# Refining a minibinder against ATP synthase subunit delta, one swap at a time

The starting design was a 68-residue helical minibinder that lay against ATP synthase subunit delta from Eubacteriales, using its first and third helices. All structures and binding outcomes here were computed, and none was measured experimentally.

Target sequence, possibly a single domain: MTGRGREYASALFDVAVSDDCLDEVYEGLKVIREVLEGSEEFVELLMSPAIPKEERVHIVEQSFGGNVCEDLVAFMCVLTEKSHVRDLWECFEVFDELYKEAARKSTAIIRSAVELSDDAKKRLVEKLQKISGHSVEPVYRIDESLIGGVIVEMEGMRLDGSIRKKLQEIKEVMEP

Starting binder: MSPRMRRFSRNLRRALAMKEEDVEELIEAVIEEDPEQGAFLRRIMRIVFAFRRKLDAPVFRRFGGGRR

Predicted structure:
């Protein structure tokens, strides 16, 4: 292990976060890893010196294009161009760790008419964590247009209807 | 890159754009002109089509890019 898989995973993770496609990249990466594990001849083809690098990259584009998201197609092209396709397995292991850690965190935009007390902030974060099952990072904003109470908006997280209902209940309790 | 390698690259790109049932005619034409390159092209395309079939399997469709 040269640590290249770790570097590749970190770079891919940063791109996926920046492009707001982390889930899509994670699911596609699982597919790629699983299919390539059963396709040793294809992996060898992508690393074959008998095929010009440009053509090996084209094989990747034609095989993966339309089947996984564009960030992953580009990623596989980079691995192929550098002849680092076998770093994919370490890359997946590291990405899996990063993804699971990120999936256990959420950002909550909390808007209130006046600054919340430290005790109110603490109780709110604890409640949001209990409802979501995630580690919650609060971002507080003052919104003087509010008559009272707080508005909570969870970012980077898919909320189902039961979570949204529970969050609305918090909003009603926290109103003056 | 040599003229021979330029022809190989051109033929490979043409083959990659073809349906599996259509590619054999091209491969046979390449074999007639350059038997070594044609045999290599045939091997490459067999590997590529086998991989594409795995990637298109129903078990993988719901994990891919979702544009099937």
């Amino acid at each position: 292990m040269t640590g290249r898989g770790r570097e590749y995973a970190s770079a891919l993770f940063d791109v996926a976060v920046s492009d707001d496609c982390l889930d899509e990249v994670y699911e596609g990466l699982k597919v790629i890893r699983e299919v390539l594990e059963g396709s040793e001849e294809f992996v060898e083809l992508l690393m074959s010196p008998a095929i010009p690098k440009e053509e090996r990259v084209h094989i990747v584009e034609q095989s993966f294009g339309g089947n996984v998201c564009e960030d992953l197609v580009a990623f596989m092209c980079v691995l192929t161009e550098k002849s680092h396709v076998r770093d994919l397995w370490e890359c997946f292991e590291v990405f899996d760790e990063l993804y699971k850690e990120a999936a256990r965190k959420s950002t909550a935009i909390i808007r209130s008419a006046v600054e919340l007390s430290d005790d109110a902030k603490k109780r709110l974060v604890e409640k949001l964590q209990k409802i979501s099952g995630h580690s919650v990072e609060p971002v507080y904003r003052i919104d003087e247009s509010l008559i009272g109470g707080v508005i909570v908006e969870m970012e980077g997280m898919r909320l189902d209807g039961s979570i949204r209902k529970k969050l609305q209940e918090i909003k009603e309790v926290m109103e003056p | 890159m040599s003229p021979r390698m330029r022809r190989f690259s051109r033929n490979l790109r043409r083959a990659l754009a073809m349906k599996e049932e259509d590619v054999e005619e091209l491969i046979e034409a390449v074999i007639e002109e350059d038997p070594e390159q044609g045999a290599f092209l045939r091997r490459i395309m067999r590997i590529v089509f086998a991989f594409r079939r795995k990637l298109d399997a129903p078990v993988f469709r719901r994990f891919g890019g979702g544009r099937r």

From the binder's first helix, Met5 and Phe8 rested on target Pro52, while Ser9, Leu12 and Arg13 gathered around target Glu55, with Arg13 forming a salt bridge. Binder Leu16 met target His58 and Ile59.

From the third helix, Phe40, Ile44 and Ile47 covered a mostly nonpolar patch including target Phe42, Leu45 and Ile51. Binder Phe51 sat among target Val35, Leu36, Ser39, Phe42, Ser63 and Phe64, and binder Leu55, Phe60 and Phe63 extended the interface toward target Val31.

Each design below made a swap in the binder and was compared with the baseline, the best design up to that point.

## Design 1: p.Ser9Val

The swap p.Ser9Val was predicted to be severely damaging. In the first helix, Ser9 had nestled against target Glu55, but with valine the binder could not be placed reliably. A branched, nonpolar side chain may fit poorly beside that carboxylate.

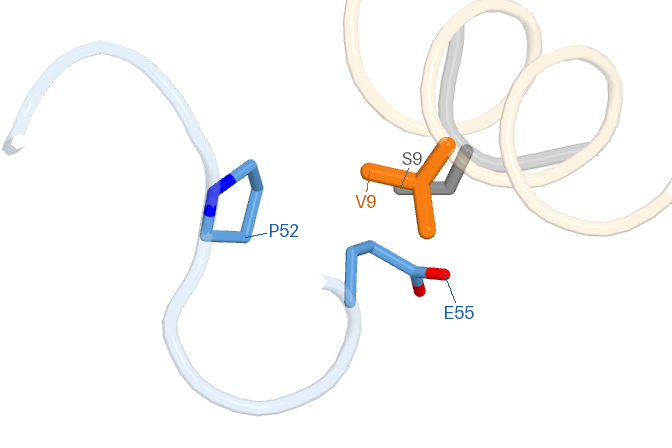
The p.Ser9Val variant laid onto the earlier pose, with the old side chain gray, the new one orange, and target Pro52 and Glu55 blue. Dashes in these pictures mark polar contacts in a single prediction; the text counts only contacts that most of the models share.

## Design 2: p.Gly66Pro

Predicted binding was essentially unchanged by p.Gly66Pro. Neither residue made lasting contact with the target from the binder's tail, which apparently accepted a stiffer backbone here. The starting design remained the baseline.

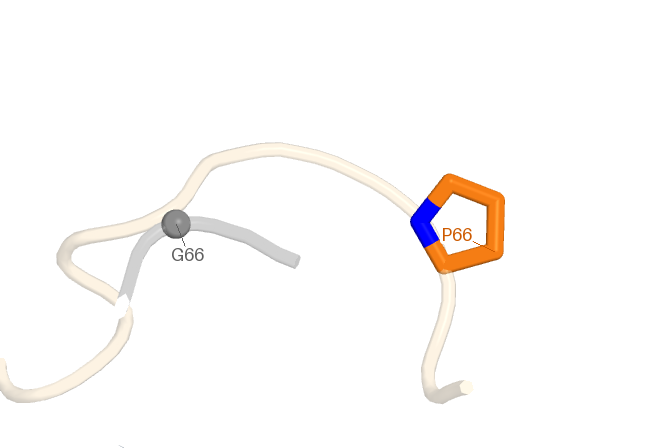
The p.Gly66Pro site, with the old binder laid onto the new pose and no target residue near enough to draw.

## Design 3: p.Gly65Asp

One position earlier, p.Gly65Asp was computed to be highly unfavorable. Neither glycine nor aspartate engaged the target consistently, so the contacts did not explain the loss.

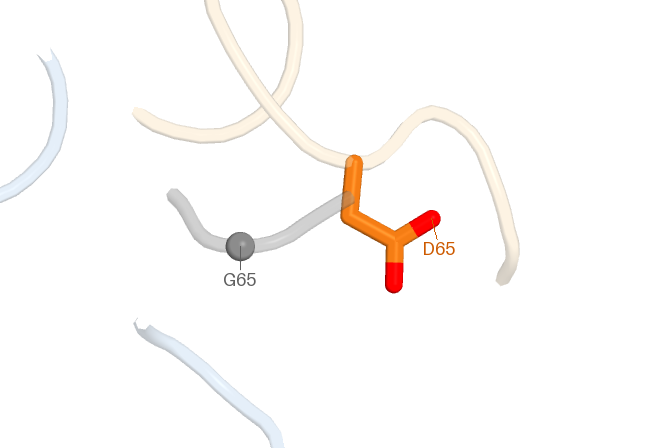
The p.Gly65Asp site, with the old binder laid onto the new pose and no target residue within drawing range.

## Design 4: p.Leu55Gln

With p.Leu55Gln, predicted binding was weaker. Leu55, in the third helix, had leaned on target Phe64 and Asn67. The binder now adopted a different pose, in which glutamine only grazed target Glu7. Losing a nonpolar partner for the aromatic ring may have loosened the original arrangement.

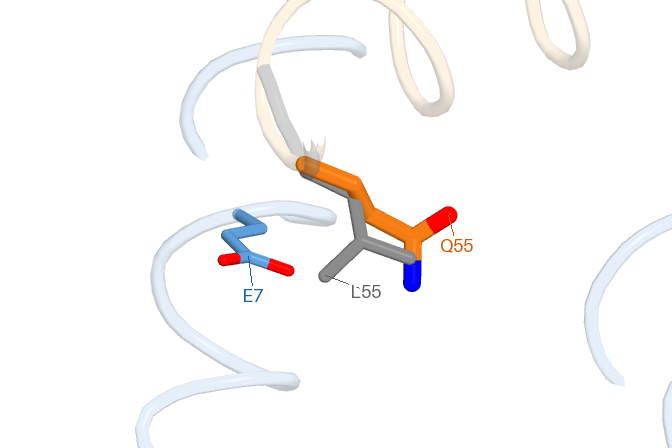
The p.Leu55Gln site and target Glu7, with the old binder laid onto the new pose.

## Design 5: p.Ser9Arg

The swap p.Ser9Arg was predicted to impair binding greatly. Arginine kept serine's contact with target Glu55 and added a salt bridge, but binder Phe8 lost its hold on target Pro52. Since valine had also fared badly, the position probably needed a small residue more than a complementary charge.

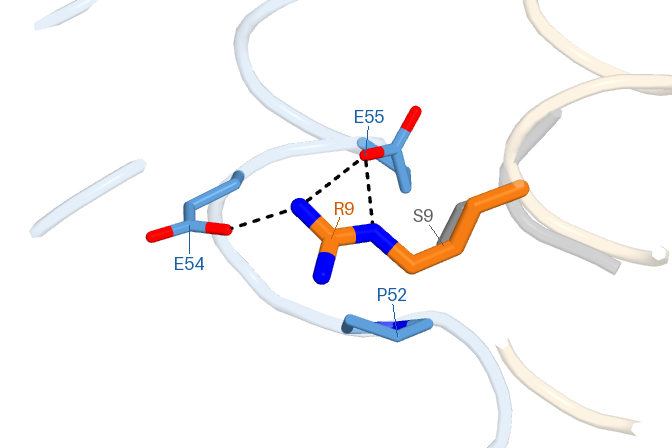
Close-up of p.Ser9Arg with target Pro52, Glu54 and Glu55.

## Design 6: p.Arg13Lys

Predicted binding was far weaker with p.Arg13Lys. Arginine had lain against target Glu55 and His58 and paired with the glutamate's charge, whereas the lysine design yielded no dependable pose. Lysine is also positive, but it lacks the flat guanidinium group that may have suited this site.

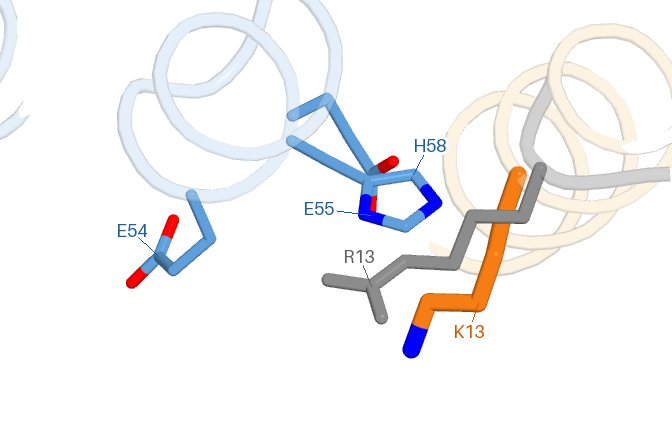
Close-up of p.Arg13Lys with target Glu54, Glu55 and His58.

## Design 7: p.Arg43Glu

In the third helix, p.Arg43Glu was computed to be highly favorable. Arg43 had only brushed target Glu41, and the glutamate put a negative charge near that same acidic residue. This would ordinarily repel, so the contacts did not account for the gain. One possibility is that glutamate steadied the binder's own arginine-rich helix. This design became the baseline.

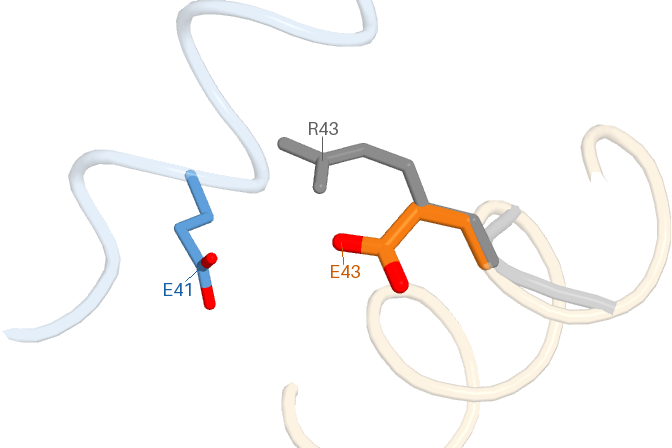
Close-up of p.Arg43Glu with target Glu41.

## Design 8: p.Leu12Phe

The swap p.Leu12Phe was predicted to be very harmful. Leucine had rested against target Glu55, and phenylalanine reached target Ile59 as well. Binder Leu16 also gained contact with target His58, and binder Lys54 a hydrogen bond to target Ser39. These additions did not explain the loss, though the larger ring may have strained the first helix's fit.

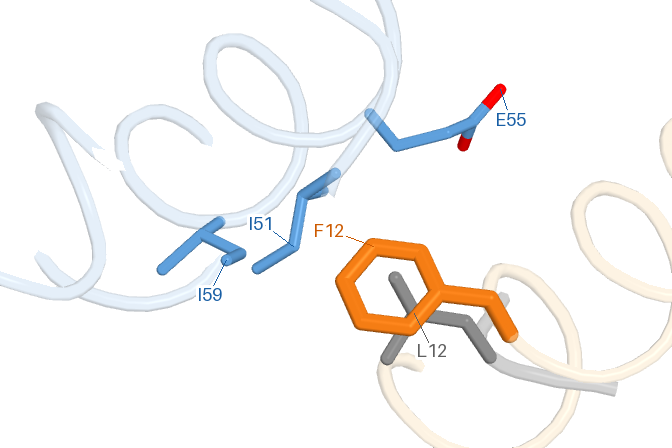
Close-up of p.Leu12Phe with target Ile51, Glu55 and Ile59.

## Design 9: p.Ile47Asn

Predicted binding became much weaker with p.Ile47Asn. From the third helix, isoleucine had touched target Glu41, Phe42 and Leu45. Asparagine lost Phe42, although binder Phe60 picked up target Val31 elsewhere. A polar amide was probably a poor cover for this hydrophobic patch.

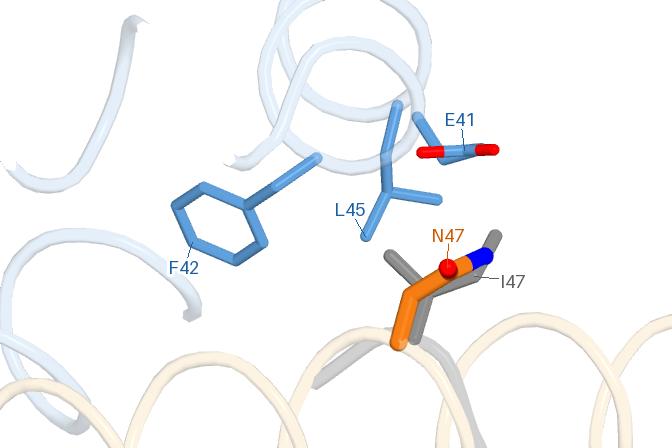
Close-up of p.Ile47Asn with target Glu41, Phe42 and Leu45.

## Design 10: p.Leu55Asn

The swap p.Leu55Asn was computed to be strongly unfavorable. Where leucine had met target Phe64 and Asn67, asparagine left the binder without a trustworthy placement. Together with the glutamine result, this suggested that the position needed a hydrophobic side chain.

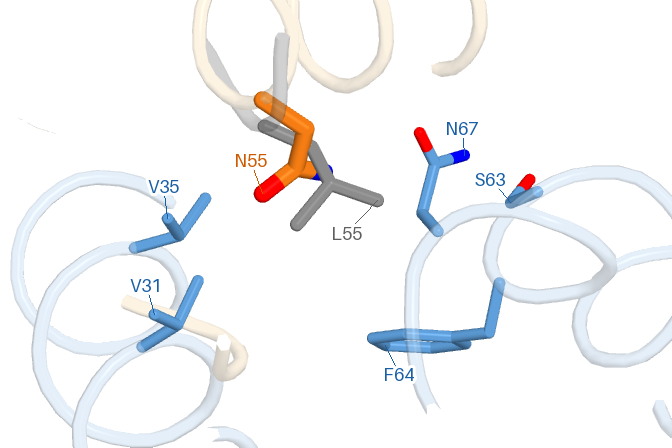
The p.Leu55Asn variant laid onto the earlier pose, with target Val31, Val35, Ser63, Phe64 and Asn67.

## Design 11: p.Arg13Gln

A large drop in predicted binding followed p.Arg13Gln. Glutamine still touched target Glu55 and His58, and binder Leu16 gained contact with that histidine, but a hydrogen bond to Glu55 replaced the salt bridge. With lysine also faring poorly, the site seemed to require arginine's charge and shape together.

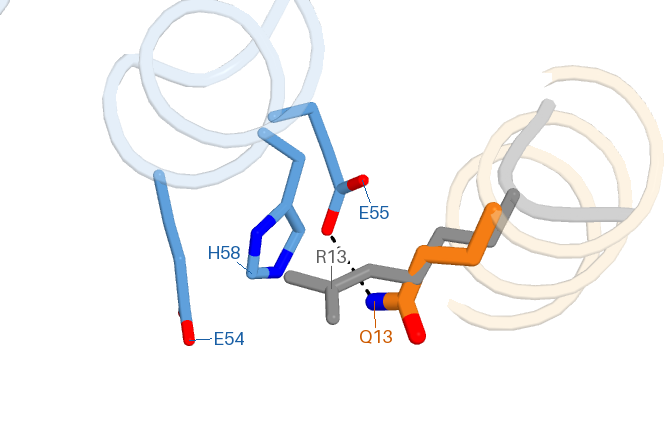
Close-up of p.Arg13Gln with target Glu54, Glu55 and His58.

## Design 12: p.Ile44Val

The swap p.Ile44Val was predicted to be tolerated, with no clear change. Valine preserved isoleucine's contacts with target Leu45 and Ile51, so a slightly shorter hydrophobic side chain apparently sufficed in this part of the third helix. The baseline kept isoleucine.

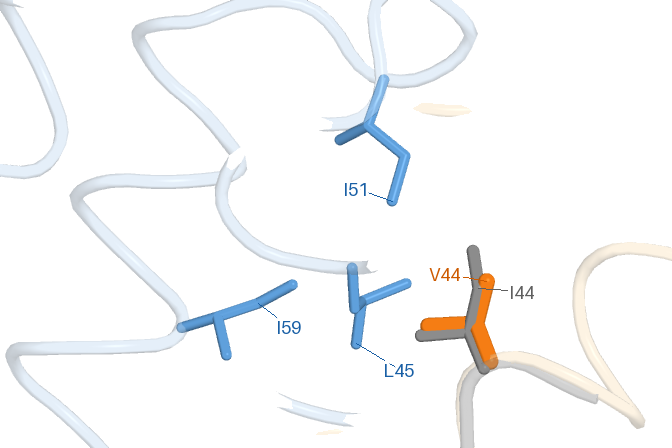
Close-up of p.Ile44Val with target Leu45, Ile51 and Ile59.

## Design 13: p.Pro58Ala

The swap p.Pro58Ala was predicted to improve binding. Proline had made no persistent contact, and alanine only skimmed target Val31, Glu34 and Val35. Nearby, however, binder Arg61 gained a salt bridge to target Glu34, and binder Arg62 settled against target Val31, albeit near the positive target Lys30.

Proline cannot donate a backbone hydrogen bond, so replacing it may have let the end of the third helix lie better along the target. The new baseline carried p.Arg43Glu/p.Pro58Ala.

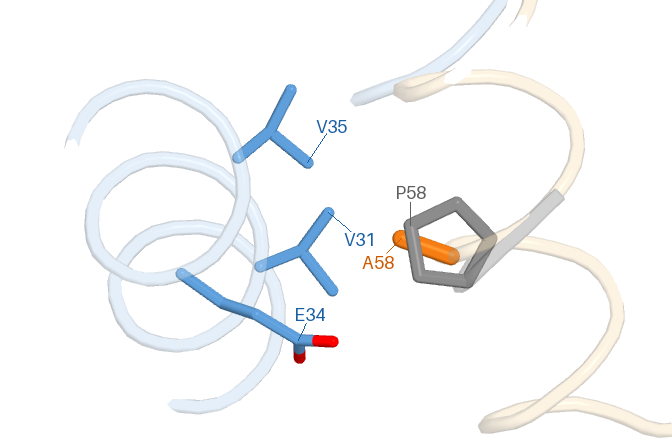
Close-up of p.Pro58Ala with target Val31, Glu34 and Val35.

## Design 14: p.Asp56Ser

The swap p.Asp56Ser was predicted to be harmless but no advance, and it was not kept. Both side chains merely grazed target Asn67 from the third helix, suggesting a peripheral position. Elsewhere, binder Ser9 gained a hydrogen bond to target Glu55.

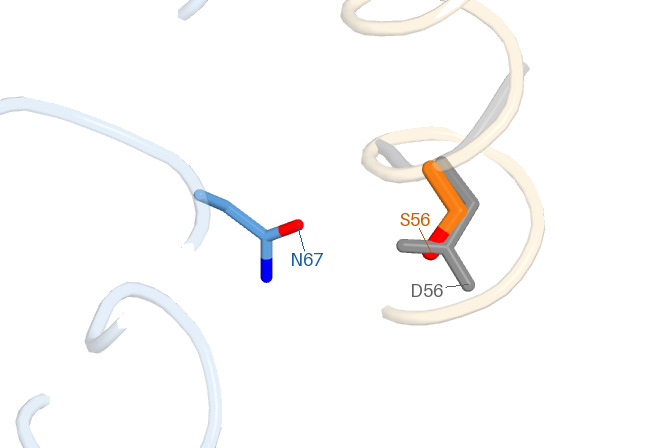
Close-up of p.Asp56Ser with target Asn67.

## Design 15: p.Arg62Tyr

Predicted binding held about level with p.Arg62Tyr. Arginine had formed salt bridges with target Glu27 and Glu34 while touching target Lys30 and Val31. Tyrosine kept Val31 and hydrogen-bonded to Glu34. Relief from repulsion by Lys30 may have offset the lost bridges. The baseline retained arginine.

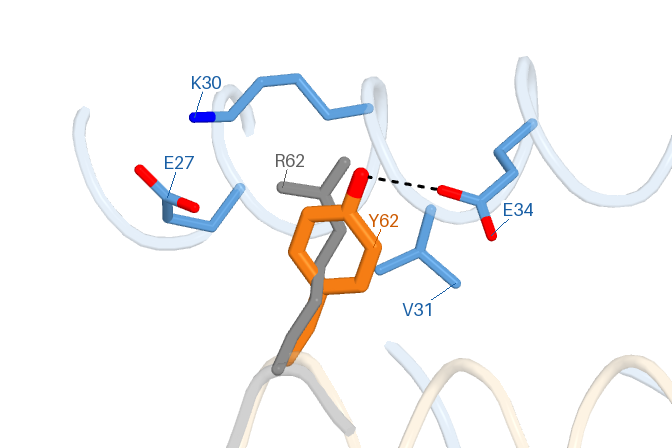
Close-up of p.Arg62Tyr with target Glu27, Lys30, Val31 and Glu34.

## Design 16: p.Arg46Asp

The swap p.Arg46Asp was computed to be neutral and was set aside. Arginine's salt bridge from the third helix to target Glu41 vanished, and aspartate found no regular partner. Binder Glu43 also no longer sat near Glu41, so an attraction and a repulsion may have disappeared together.

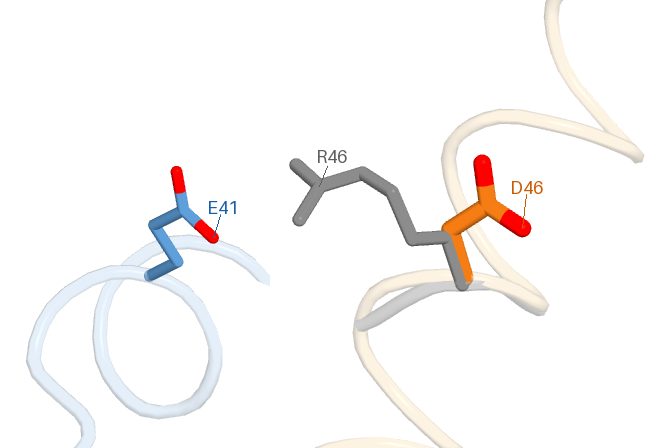
Close-up of p.Arg46Asp with target Glu41.

## Design 17: p.Phe60His

With p.Phe60His, predicted binding scarcely moved, and the baseline stood. Phe60 had touched the target in the starting design but no longer did so consistently, and neither did histidine. That probably explained why a more polar ring mattered so little.

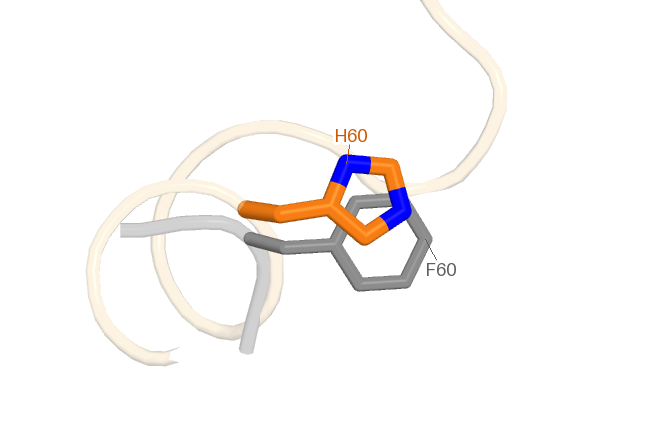
Close-up of p.Phe60His, with no target residue close enough to draw.

## Design 18: p.Phe63Arg

The swap p.Phe63Arg was predicted to be tolerated without benefit, and it was not adopted. Near the end of the third helix, phenylalanine had rested on target Glu27 and Val31, while arginine only brushed target Gly66 and Asn67. The ring's contacts therefore seemed dispensable.

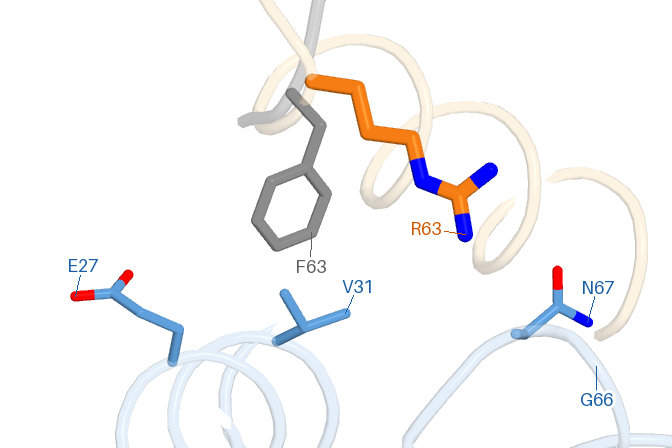
Close-up of p.Phe63Arg with target Glu27, Val31, Gly66 and Asn67.

## The resulting binder

The best design overall was design 13, carrying p.Arg43Glu/p.Pro58Ala. Its predicted binding was far stronger than that of the start, and its interface was modelled with confidence.

Final binder: MSPRMRRFSRNLRRALAMKEEDVEELIEAVIEEDPEQGAFLREIMRIVFAFRRKLDAAVFRRFGGGRR

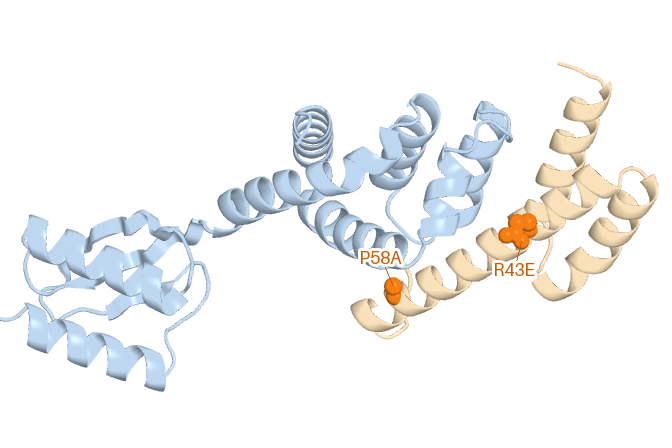
The whole final complex, with the target pale blue, the binder pale orange and the side chains that differ from the start as orange spheres.

## What this target wants from a binder

Around target Glu55 and His58, the predictions favored a closely fitted first helix: small serine at binder position 9, leucine rather than a larger ring at 12, and arginine specifically at 13.

Along the target's nonpolar surface, they favored hydrophobic side chains, with Ile47 against target Phe42 and Leu45, Leu55 against target Phe64, and isoleucine or valine at binder position 44. Binder Met5, Phe8, Leu16, Phe40 and Phe51 also lined the interface, but their importance was not tested.

The predicted gains came from residues with little direct packing: glutamate at binder position 43, for uncertain reasons, and alanine in place of proline at 58. Binder positions 46, 56, 60, 62, 63 and 66 each accepted the alternative tried.

The predictions argued against larger residues at binder positions 9 and 12, polar amides at 47 and 55, lysine or glutamine at 13, and aspartate at 65. An added contact or salt bridge was not, by itself, a sign of stronger predicted binding.